The target was a GNAT family protein from Yimella. Its site combined an exposed strand edge near the N terminus with a neighboring helical surface rich in leucine and glycine.

Target sequence: MSLGVEETATGRLVGDVVLFWHSEKDRSGEVGYIFHPGVRGRGYAGEAVAALLDLGFGGLGLHRIVARINELNEASVRDVERLGFRREARTVESIWFKGGWATMLEYALLEREWAPRSQIPPVR

Starting minibinder, 73 residues: HPVKLVAQEKPQFQGASWLFERAADRHDDEKIRELAAKLKELEKKGLKGNEKAIKEYYKTEKKALEELLEILN

The two are predicted to dock like this:
């Protein structure tokens, strides 16, 4: 499922987040996101992923949410680590992307690891 | 919060009815339950290539997301 990311001050759409699933039985989902170039670096990715985790865990009752990140995408790595995701795997040259093989970092978060943090405002 | 999530009618057909069934149970919400049941029927028709059912699916999914986001706010 896809959701828009709206900047609250302006009502402008600044990006999209995606929640998709791998297993209904295991209640396992995955997050992805794309932000417009002009708004990158404002902390919006971290805030939008936090809102998507509230939806996935609190709203939809998922047990586990993963993020797969190109190891060269240092901003996304910092964002998910700040949110408390654990790095669980490094998959060497596992994806063909933009004319080359990409090494992916696999991050995961459990519902029980997020629920306490959803009671505390995201990093300001 | 500097950003919020908004529901959209974007084309991504991966049947979400089971997610909204779980949401309805979790929040004891009859409106989400009705929308989840509708999504389930539209998924069956959409998998058979019914274009009207696919369009109604995205519209129904948006409504279900709006209800759920309202509960979470």
């Amino acid at each position: 499922m896809s959701l828009g990311v709206e900047e609250t001050a302006t009502g402008r759409l600044v990006g999209d987040v995606v929640l998709f699933w791998h297993s209904e039985k295991d209640r396992s989902g995955e997050v992805g996101y794309i932000f417009h170039p002009g708004v990158r670096g404002r902390g919006y990715a971290g805030e939008a992923v936090a809102a998507l985790l509230d939806l996935g865990f609190g709203g939809l009752g998922l047990h586990r949410i993963v993020a797969r990140i190109n190891e060269l995408n240092e901003a996304s790595v910092r964002d998910v680590e700040r949110l408390g995701f654990r790095r669980e795997a490094r998959t060497v040259e596992s994806i063909w992307f933009k004319g080359g093989w990409a090494t992916m970092l696999e991050y995961a978060l459990l519902e029980r690891e997020w629920a306490p943090r959803s009671q505390i405002p995201p990093v300001r | 919060h500097p950003v919020k999530l908004v529901a959209q009618e974007k084309p991504q057909f991966q049947g979400a009815s089971w997610l909204f069934e779980r949401a309805a149970d979790r929040h004891d919400d009859e409106k989400i339950r009705e929308l989840a049941a509708k999504l389930k029927e539209l998924e069956k028709k959409g998998l058979k290539g019914n274009e009207k059912a696919i369009k109604e699916y995205y519209k129904t999914e948006k409504k279900a997301l709006e209800e759920l986001l309202e509960i979470l706010n």

The binder began with a short strand paired against target residues G4 to T8, while its first and third helices covered target W21 and the stretch from L55 to L62. All structures and outcomes here were computed by a prediction model rather than measured, and real binding may differ. Each round made edits to the baseline, meaning the best binder up to that point.

## Round 1: K10R and L65P

Together, K10R and L65P were predicted to destabilize the complex. Binder K10 had formed a salt bridge with target D16, and binder L65 had rested against target M1 and L3. The variant could not be placed reliably. Since arginine keeps the positive charge, a helix-disrupting proline was the likelier culprit, though neither edit was tested alone.

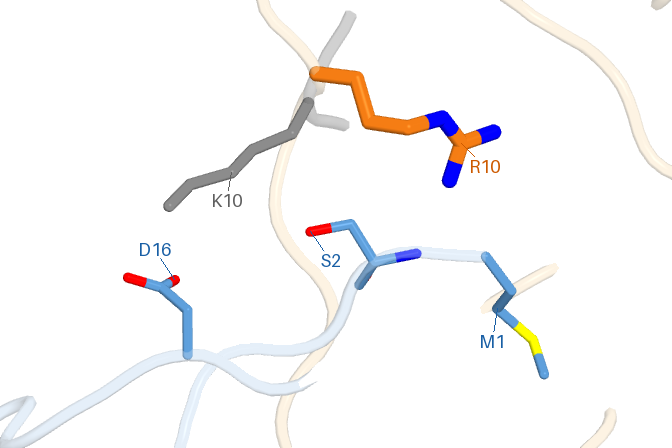
K10R near target M1, S2 and D16, with the old side chain in gray, the new one in orange and target residues in blue. Each close-up shows one of several predicted models, with close polar atoms joined by dashes; the text goes by what most predictions agree on, which may be fewer bonds.

## Round 2: L68M and L72A

With L68M and L72A, the design was less likely to bind, by the model. Both leucines had reached from the binder's third helix to target L55 and G59, with L68 also touching target L60. No dependable pose emerged. A flexible methionine and a much shorter alanine may have covered this nonpolar patch less well.

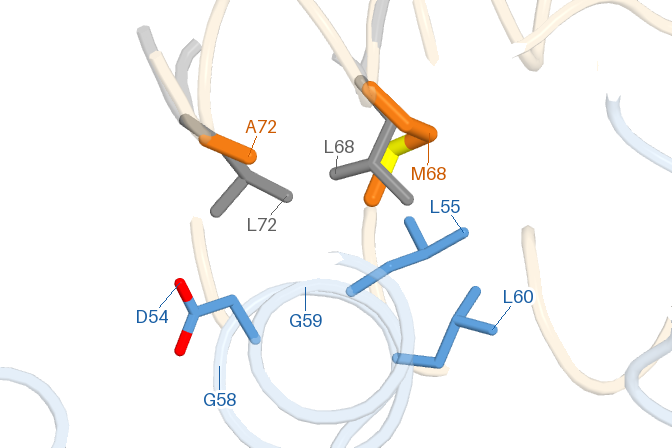
L72A and L68M, laid onto the earlier design's pose, near target L55, G59 and L60.

## Round 3: L19F and H27T

The modelled interface deteriorated after L19F and H27T. In the binder's first helix, L19 had nestled among target W21, L60 and L62, while H27 had hydrogen-bonded to the backbone of target G58 and G59. The new arrangement was uncertain, but phenylalanine may have crowded the first site, or threonine fallen short of the second.

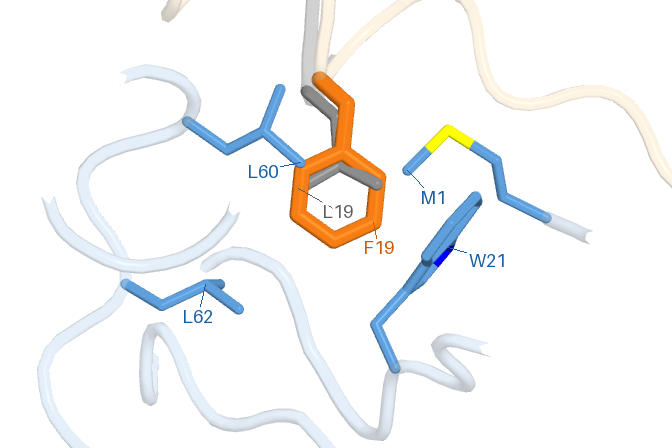
L19F beside target W21, L60 and L62.

## Round 4: V3A and L65Q

Pairing V3A with L65Q made binding less likely, by the model. V3, on the binder's strand, had touched both the target's strand and its helix at Y44, E47 and A48. The variant had no convincing placement. Alanine offered less surface to fill that junction, and glutamine brought a polar amide to the position facing target M1 and L3, so either could have hurt.

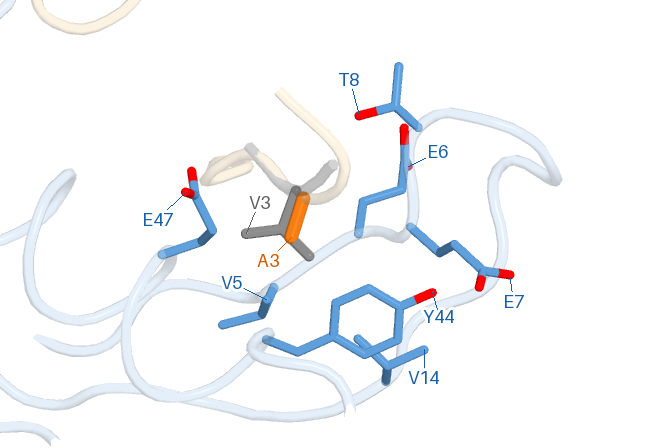
V3A among target V5, E6, Y44 and E47.

## Round 5: A16S

On its own, A16S was predicted to destabilize the complex. The alanine, early in the binder's first helix, had sat against target W21. Serine is more polar and less inclined to form a helix, which might explain the result, although the pose was too uncertain to show what it did.

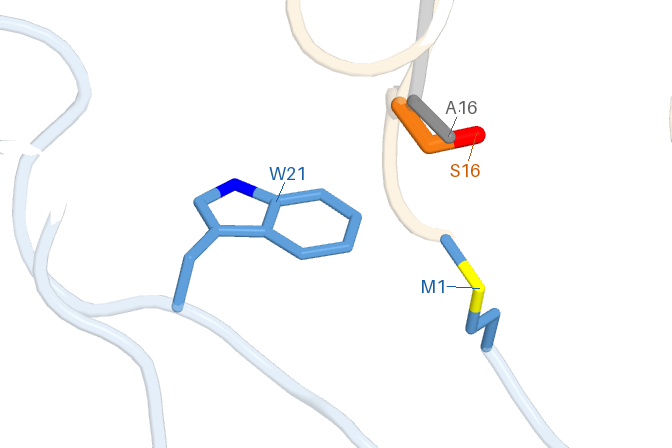
A16S next to target M1 and W21.

## Round 6: R22L

R22L caused the modelled interface to deteriorate. R22, in the binder's first helix, had lain against target R27, putting like charges close together. Leucine removed that charge, yet the model no longer settled on a pose. The old contacts did not explain the loss, though this spot may be too exposed for a greasy side chain.

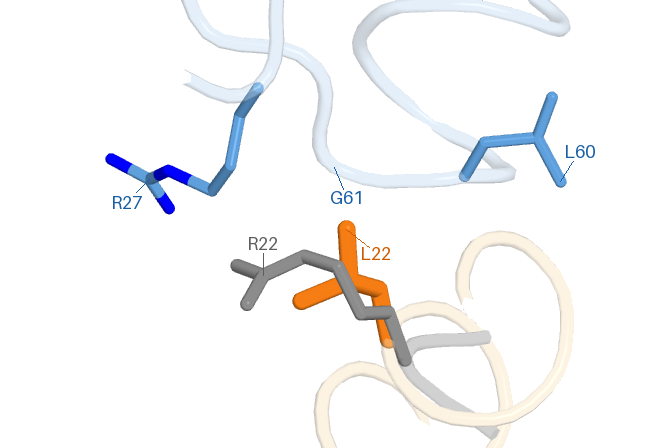
R22L near target R27, L60 and G61.

## Round 7: H27F and A53L

H27F and A53L improved the modelled interface, and both entered the baseline. Binder F27 gave up histidine's hydrogen bonds but stayed against target G59, where the absence of a side chain may let a flat ring lie close to the backbone. Elsewhere, binder L65 gained contact with target L55, and binder R26 lost its hydrogen bond to target F57. Binder position 53, in the third helix, made no lasting target contact, but an indirect contribution remained possible.

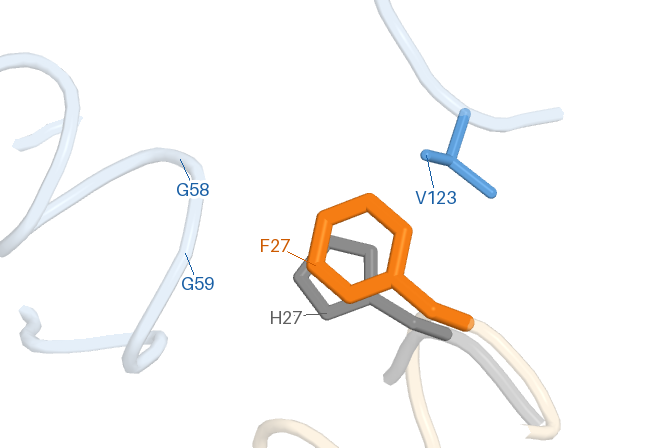
H27F alongside target G58, G59 and V123.

## Round 8: R26K and L72K

By the model, R26K with L72K left the design far less likely to bind. Binder R26 had donated a hydrogen bond to the backbone of target G58, and binder L72 had touched target L55, G59 and I120. The new contacts could not be read reliably. Lysine may have lacked arginine's reach at the first position, or put an unwelcome charge on nonpolar surface at the second.

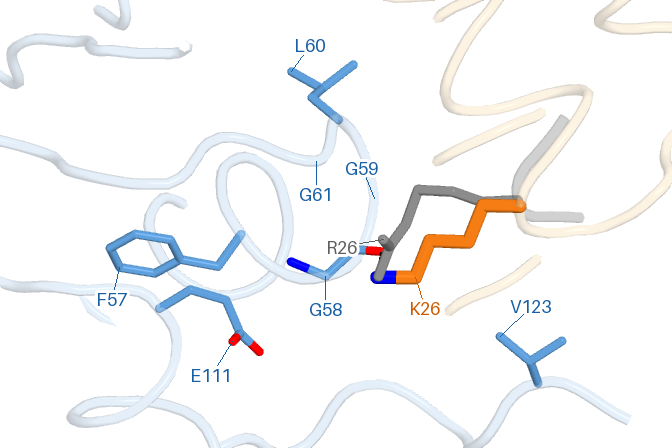
R26K with target F57, G58, G61 and E111.

## Round 9: I54E

I54E was predicted to stabilize the complex and was carried forward. Neither residue at this third-helix position made steady contact with the target, although binder F27 now touched target V123. Glutamate may have suited the binder's own helix surface better, but the contacts gave no direct explanation.

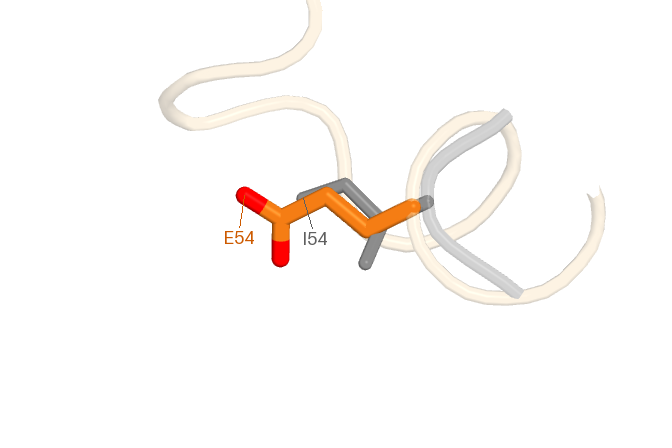
I54E, with no target residue close enough to be drawn.

## Round 10: V6S and Q14M

After V6S and Q14M, the modelled interface was about as good as before, and the baseline stayed put. Binder S6 kept the backbone pairing with target G4 and added a hydrogen bond to target E6. Binder M14 lost glutamine's hold on target W21, while binder F13 found target F20. Binder K4 also lost its salt bridge to target E6, so gains and losses may have cancelled.

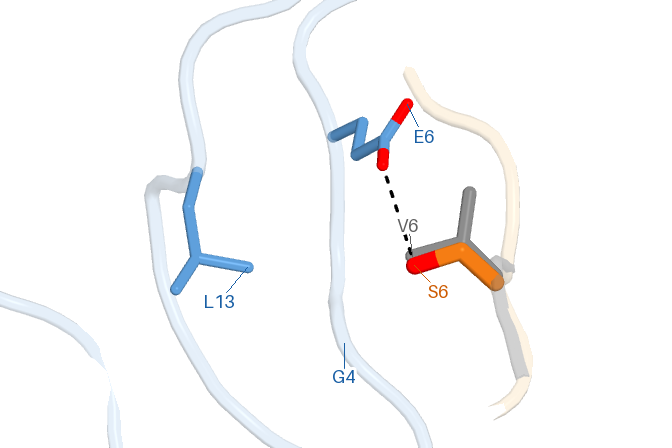
V6S beside target G4, E6 and L13.

## Round 11: L72R

The single edit L72R was predicted to destabilize the complex severely. Arginine still reached target I120 and now touched G58, but it abandoned target L55 and G59. Far away, binder Q8 lost its hydrogen bond to target G4. This suggested that the end of the third helix relied on compact hydrophobic packing, consistent with the earlier pairs that put alanine or lysine there.

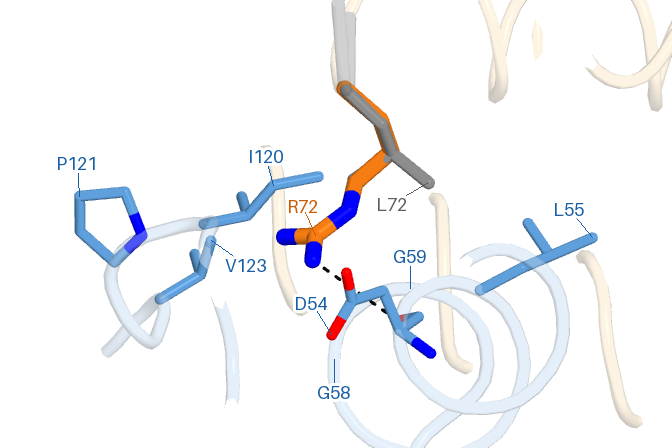
L72R near target L55, G58, G59 and I120.

## Round 12: A16Q and L65K

The modelled interface deteriorated with A16Q and L65K. Binder Q16 touched target M1, whereas alanine had only grazed target W21. Binder K65 stayed against target M1 and L3 and hydrogen-bonded to the backbone of S2, but lost target L55. Binder L19 also parted from target L62. The added polar contact apparently did not make up for thinner hydrophobic packing.

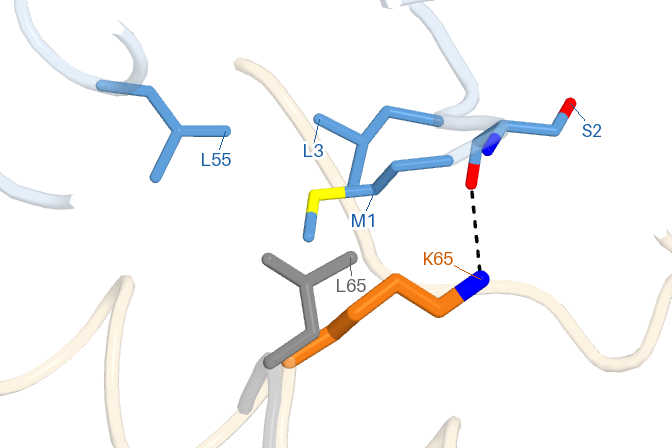
L65K among target M1, S2, L3 and L55.

## Round 13: L65V and L72F

L65V and L72F made the design much less likely to bind, by the model. The shorter binder V65 kept only target M1, losing L3 and L55. Binder F72 retained leucine's partners and added target D54, while binder Q14 lost its hydrogen bond to target W21. Both replacements were hydrophobic, so size and shape probably mattered at one or both positions.

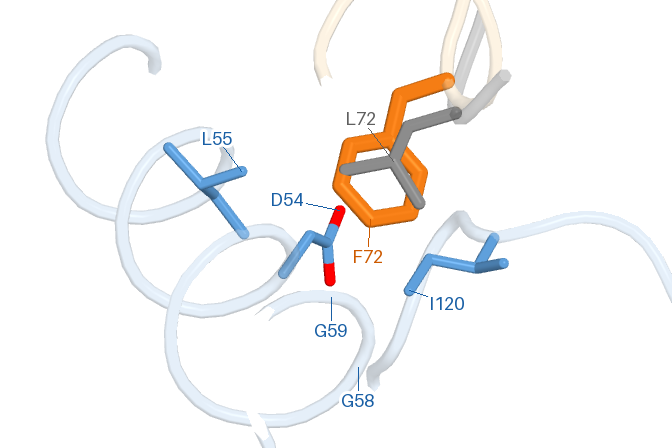
L72F beside target D54, L55, G59 and I120.

## Round 14: H1G

H1G left the predicted stability of the complex essentially unchanged and was not kept. The binder's first residue hydrogen-bonded to target T8 through its backbone, which glycine did as well. Histidine's contact with target Q119 disappeared, suggesting that this terminal side chain contributed little.

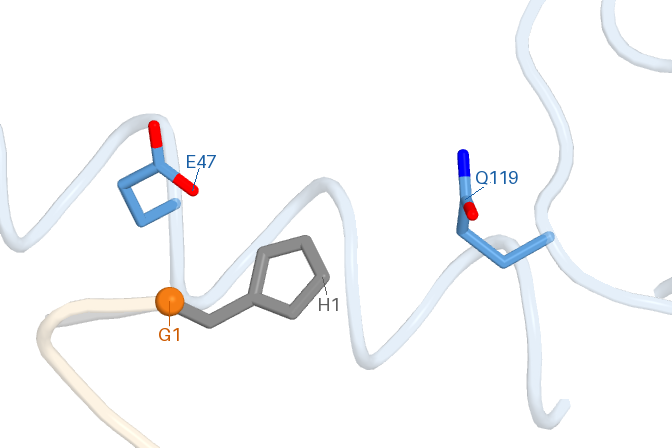
H1G near target E47 and Q119.

## Round 15: A23I

With A23I, the modelled interface deteriorated sharply. The alanine, in the binder's first helix, had only brushed target G59 and L60. Isoleucine pressed against L60, and binder R22 gained a salt bridge to target E24. However, binder Q8 and K10 lost contacts along target S2 to G4. The branched side chain may have acted as a wedge, shifting the binder away from the target's strand.

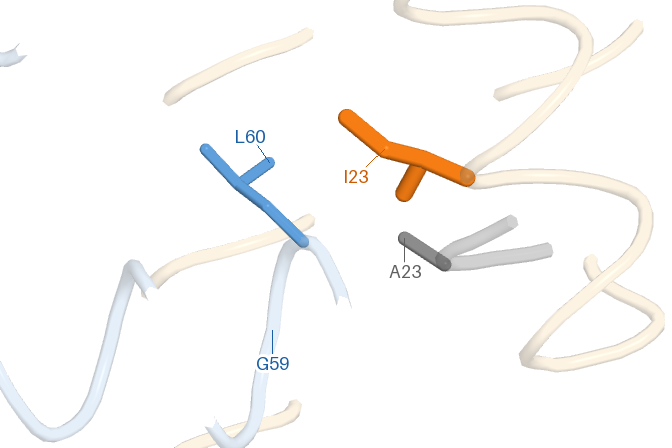
A23I facing target G59 and L60.

## Round 16: L5M and L65E

Combining L5M with L65E was predicted to destabilize the complex greatly. L5 had extended from the binder's strand to target L3, A51 and L52, and binder L65 had also met target L3. No trustworthy pose remained. A negative charge beside this hydrophobic cluster was a plausible cause, although methionine's share could not be separated.

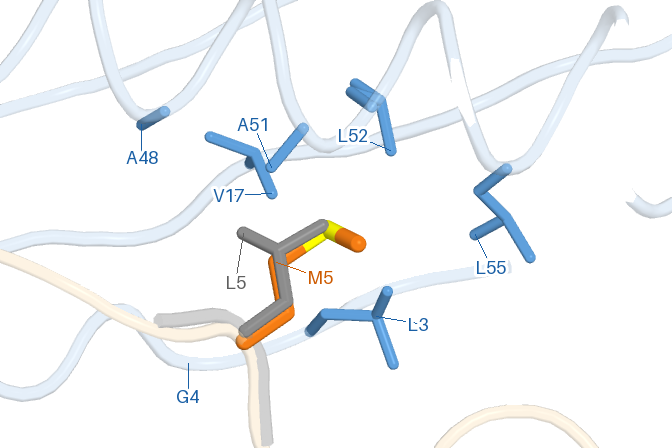
L5M among target L3, V17, A51 and L52.

## Round 17: R22N and E61N

R22N and E61N made the design far more likely to bind, by the model, and both joined the baseline. Binder N22 no longer held a positive charge near target R27, and it hydrogen-bonded to the backbone of target L60, where arginine had used G61. Binder W18 gained contact with target L62. Binder position 61, in the third helix, only skimmed target M1 before and after.

Leucine had also removed the charge at binder position 22, so asparagine's advantage may have been relieving repulsion while still offering a hydrogen bond. The credit nevertheless belonged to the pair.

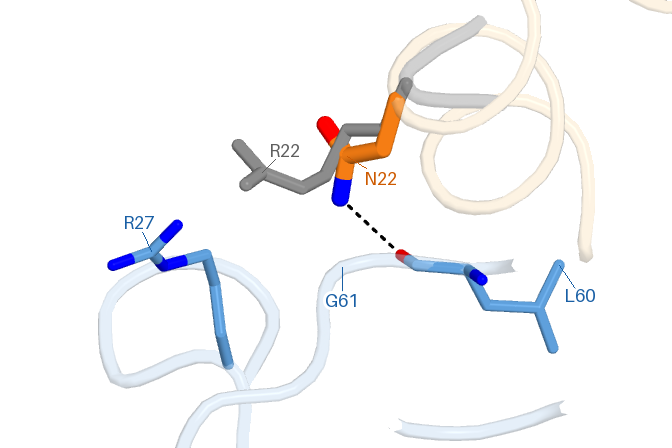
R22N near target R27, L60 and G61.

## Round 18: F27T and L68F

The modelled interface deteriorated heavily under F27T and L68F. Binder F27 and L68 had both leaned on target G59, with L68 also meeting target L55 and L60. The model could not position this variant with confidence. Threonine may have left the glycine uncovered, or the new ring may have been too bulky for leucine's place.

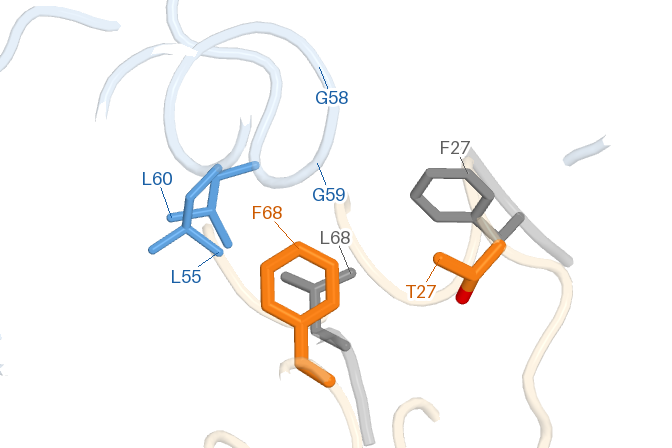
L68F and F27T around target L55, G58, G59 and L60.

## The final design and what the target wants

The best design was the baseline from round 17, carrying R22N, H27F, A53L, I54E and E61N. Its interface was confidently predicted, and by the model it was far more likely to bind than the starting design.

Final sequence: HPVKLVAQEKPQFQGASWLFENAADRFDDEKIRELAAKLKELEKKGLKGNEKLEKEYYKTNKKALEELLEILN

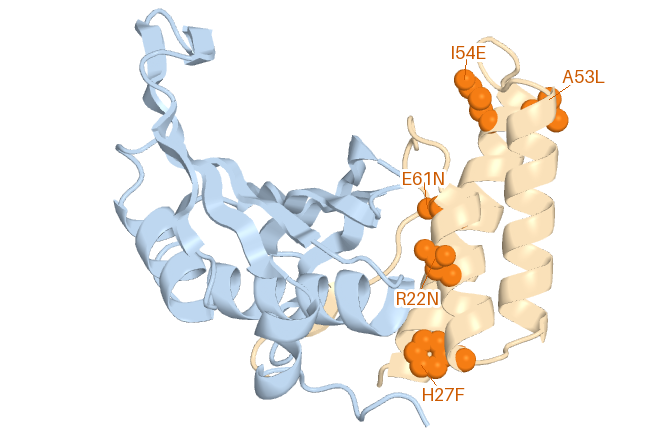
The final complex, with the target in pale blue, the binder in pale orange and side chains that differ from the start as orange spheres.

The predictions favored a binder whose opening residues paired with the backbone of target G4, E6 and T8, with nonpolar binder V3 and L5 reaching the adjacent target helix. Binder positions 1 and 6 kept their backbone hydrogen bonds when their side chains changed and appeared more tolerant.

On the binder's third helix, the model preferred leucines at 65, 68 and 72, covering target M1, L3, L55, G59, L60 and I120. Every variant that replaced one fared worse, whether the replacement was charged, polar or differently shaped, though only L72R was tested alone.

On the first helix, binder W18, L19 and F20 supplied hydrophobic cover around target W21, L60 and L62, and binder R26 hydrogen-bonded to the backbone of target G58. The predictions favored alanine at binder positions 16 and 23 and, on the evidence of paired edits, a neutral hydrogen-bond donor at 22 and an aromatic ring at 27. Away from the interface, they preferred glutamate at 54. The changes they argued most strongly for avoiding were charge at the leucine anchors and extra bulk where the first helix passed close to target G59 and L60.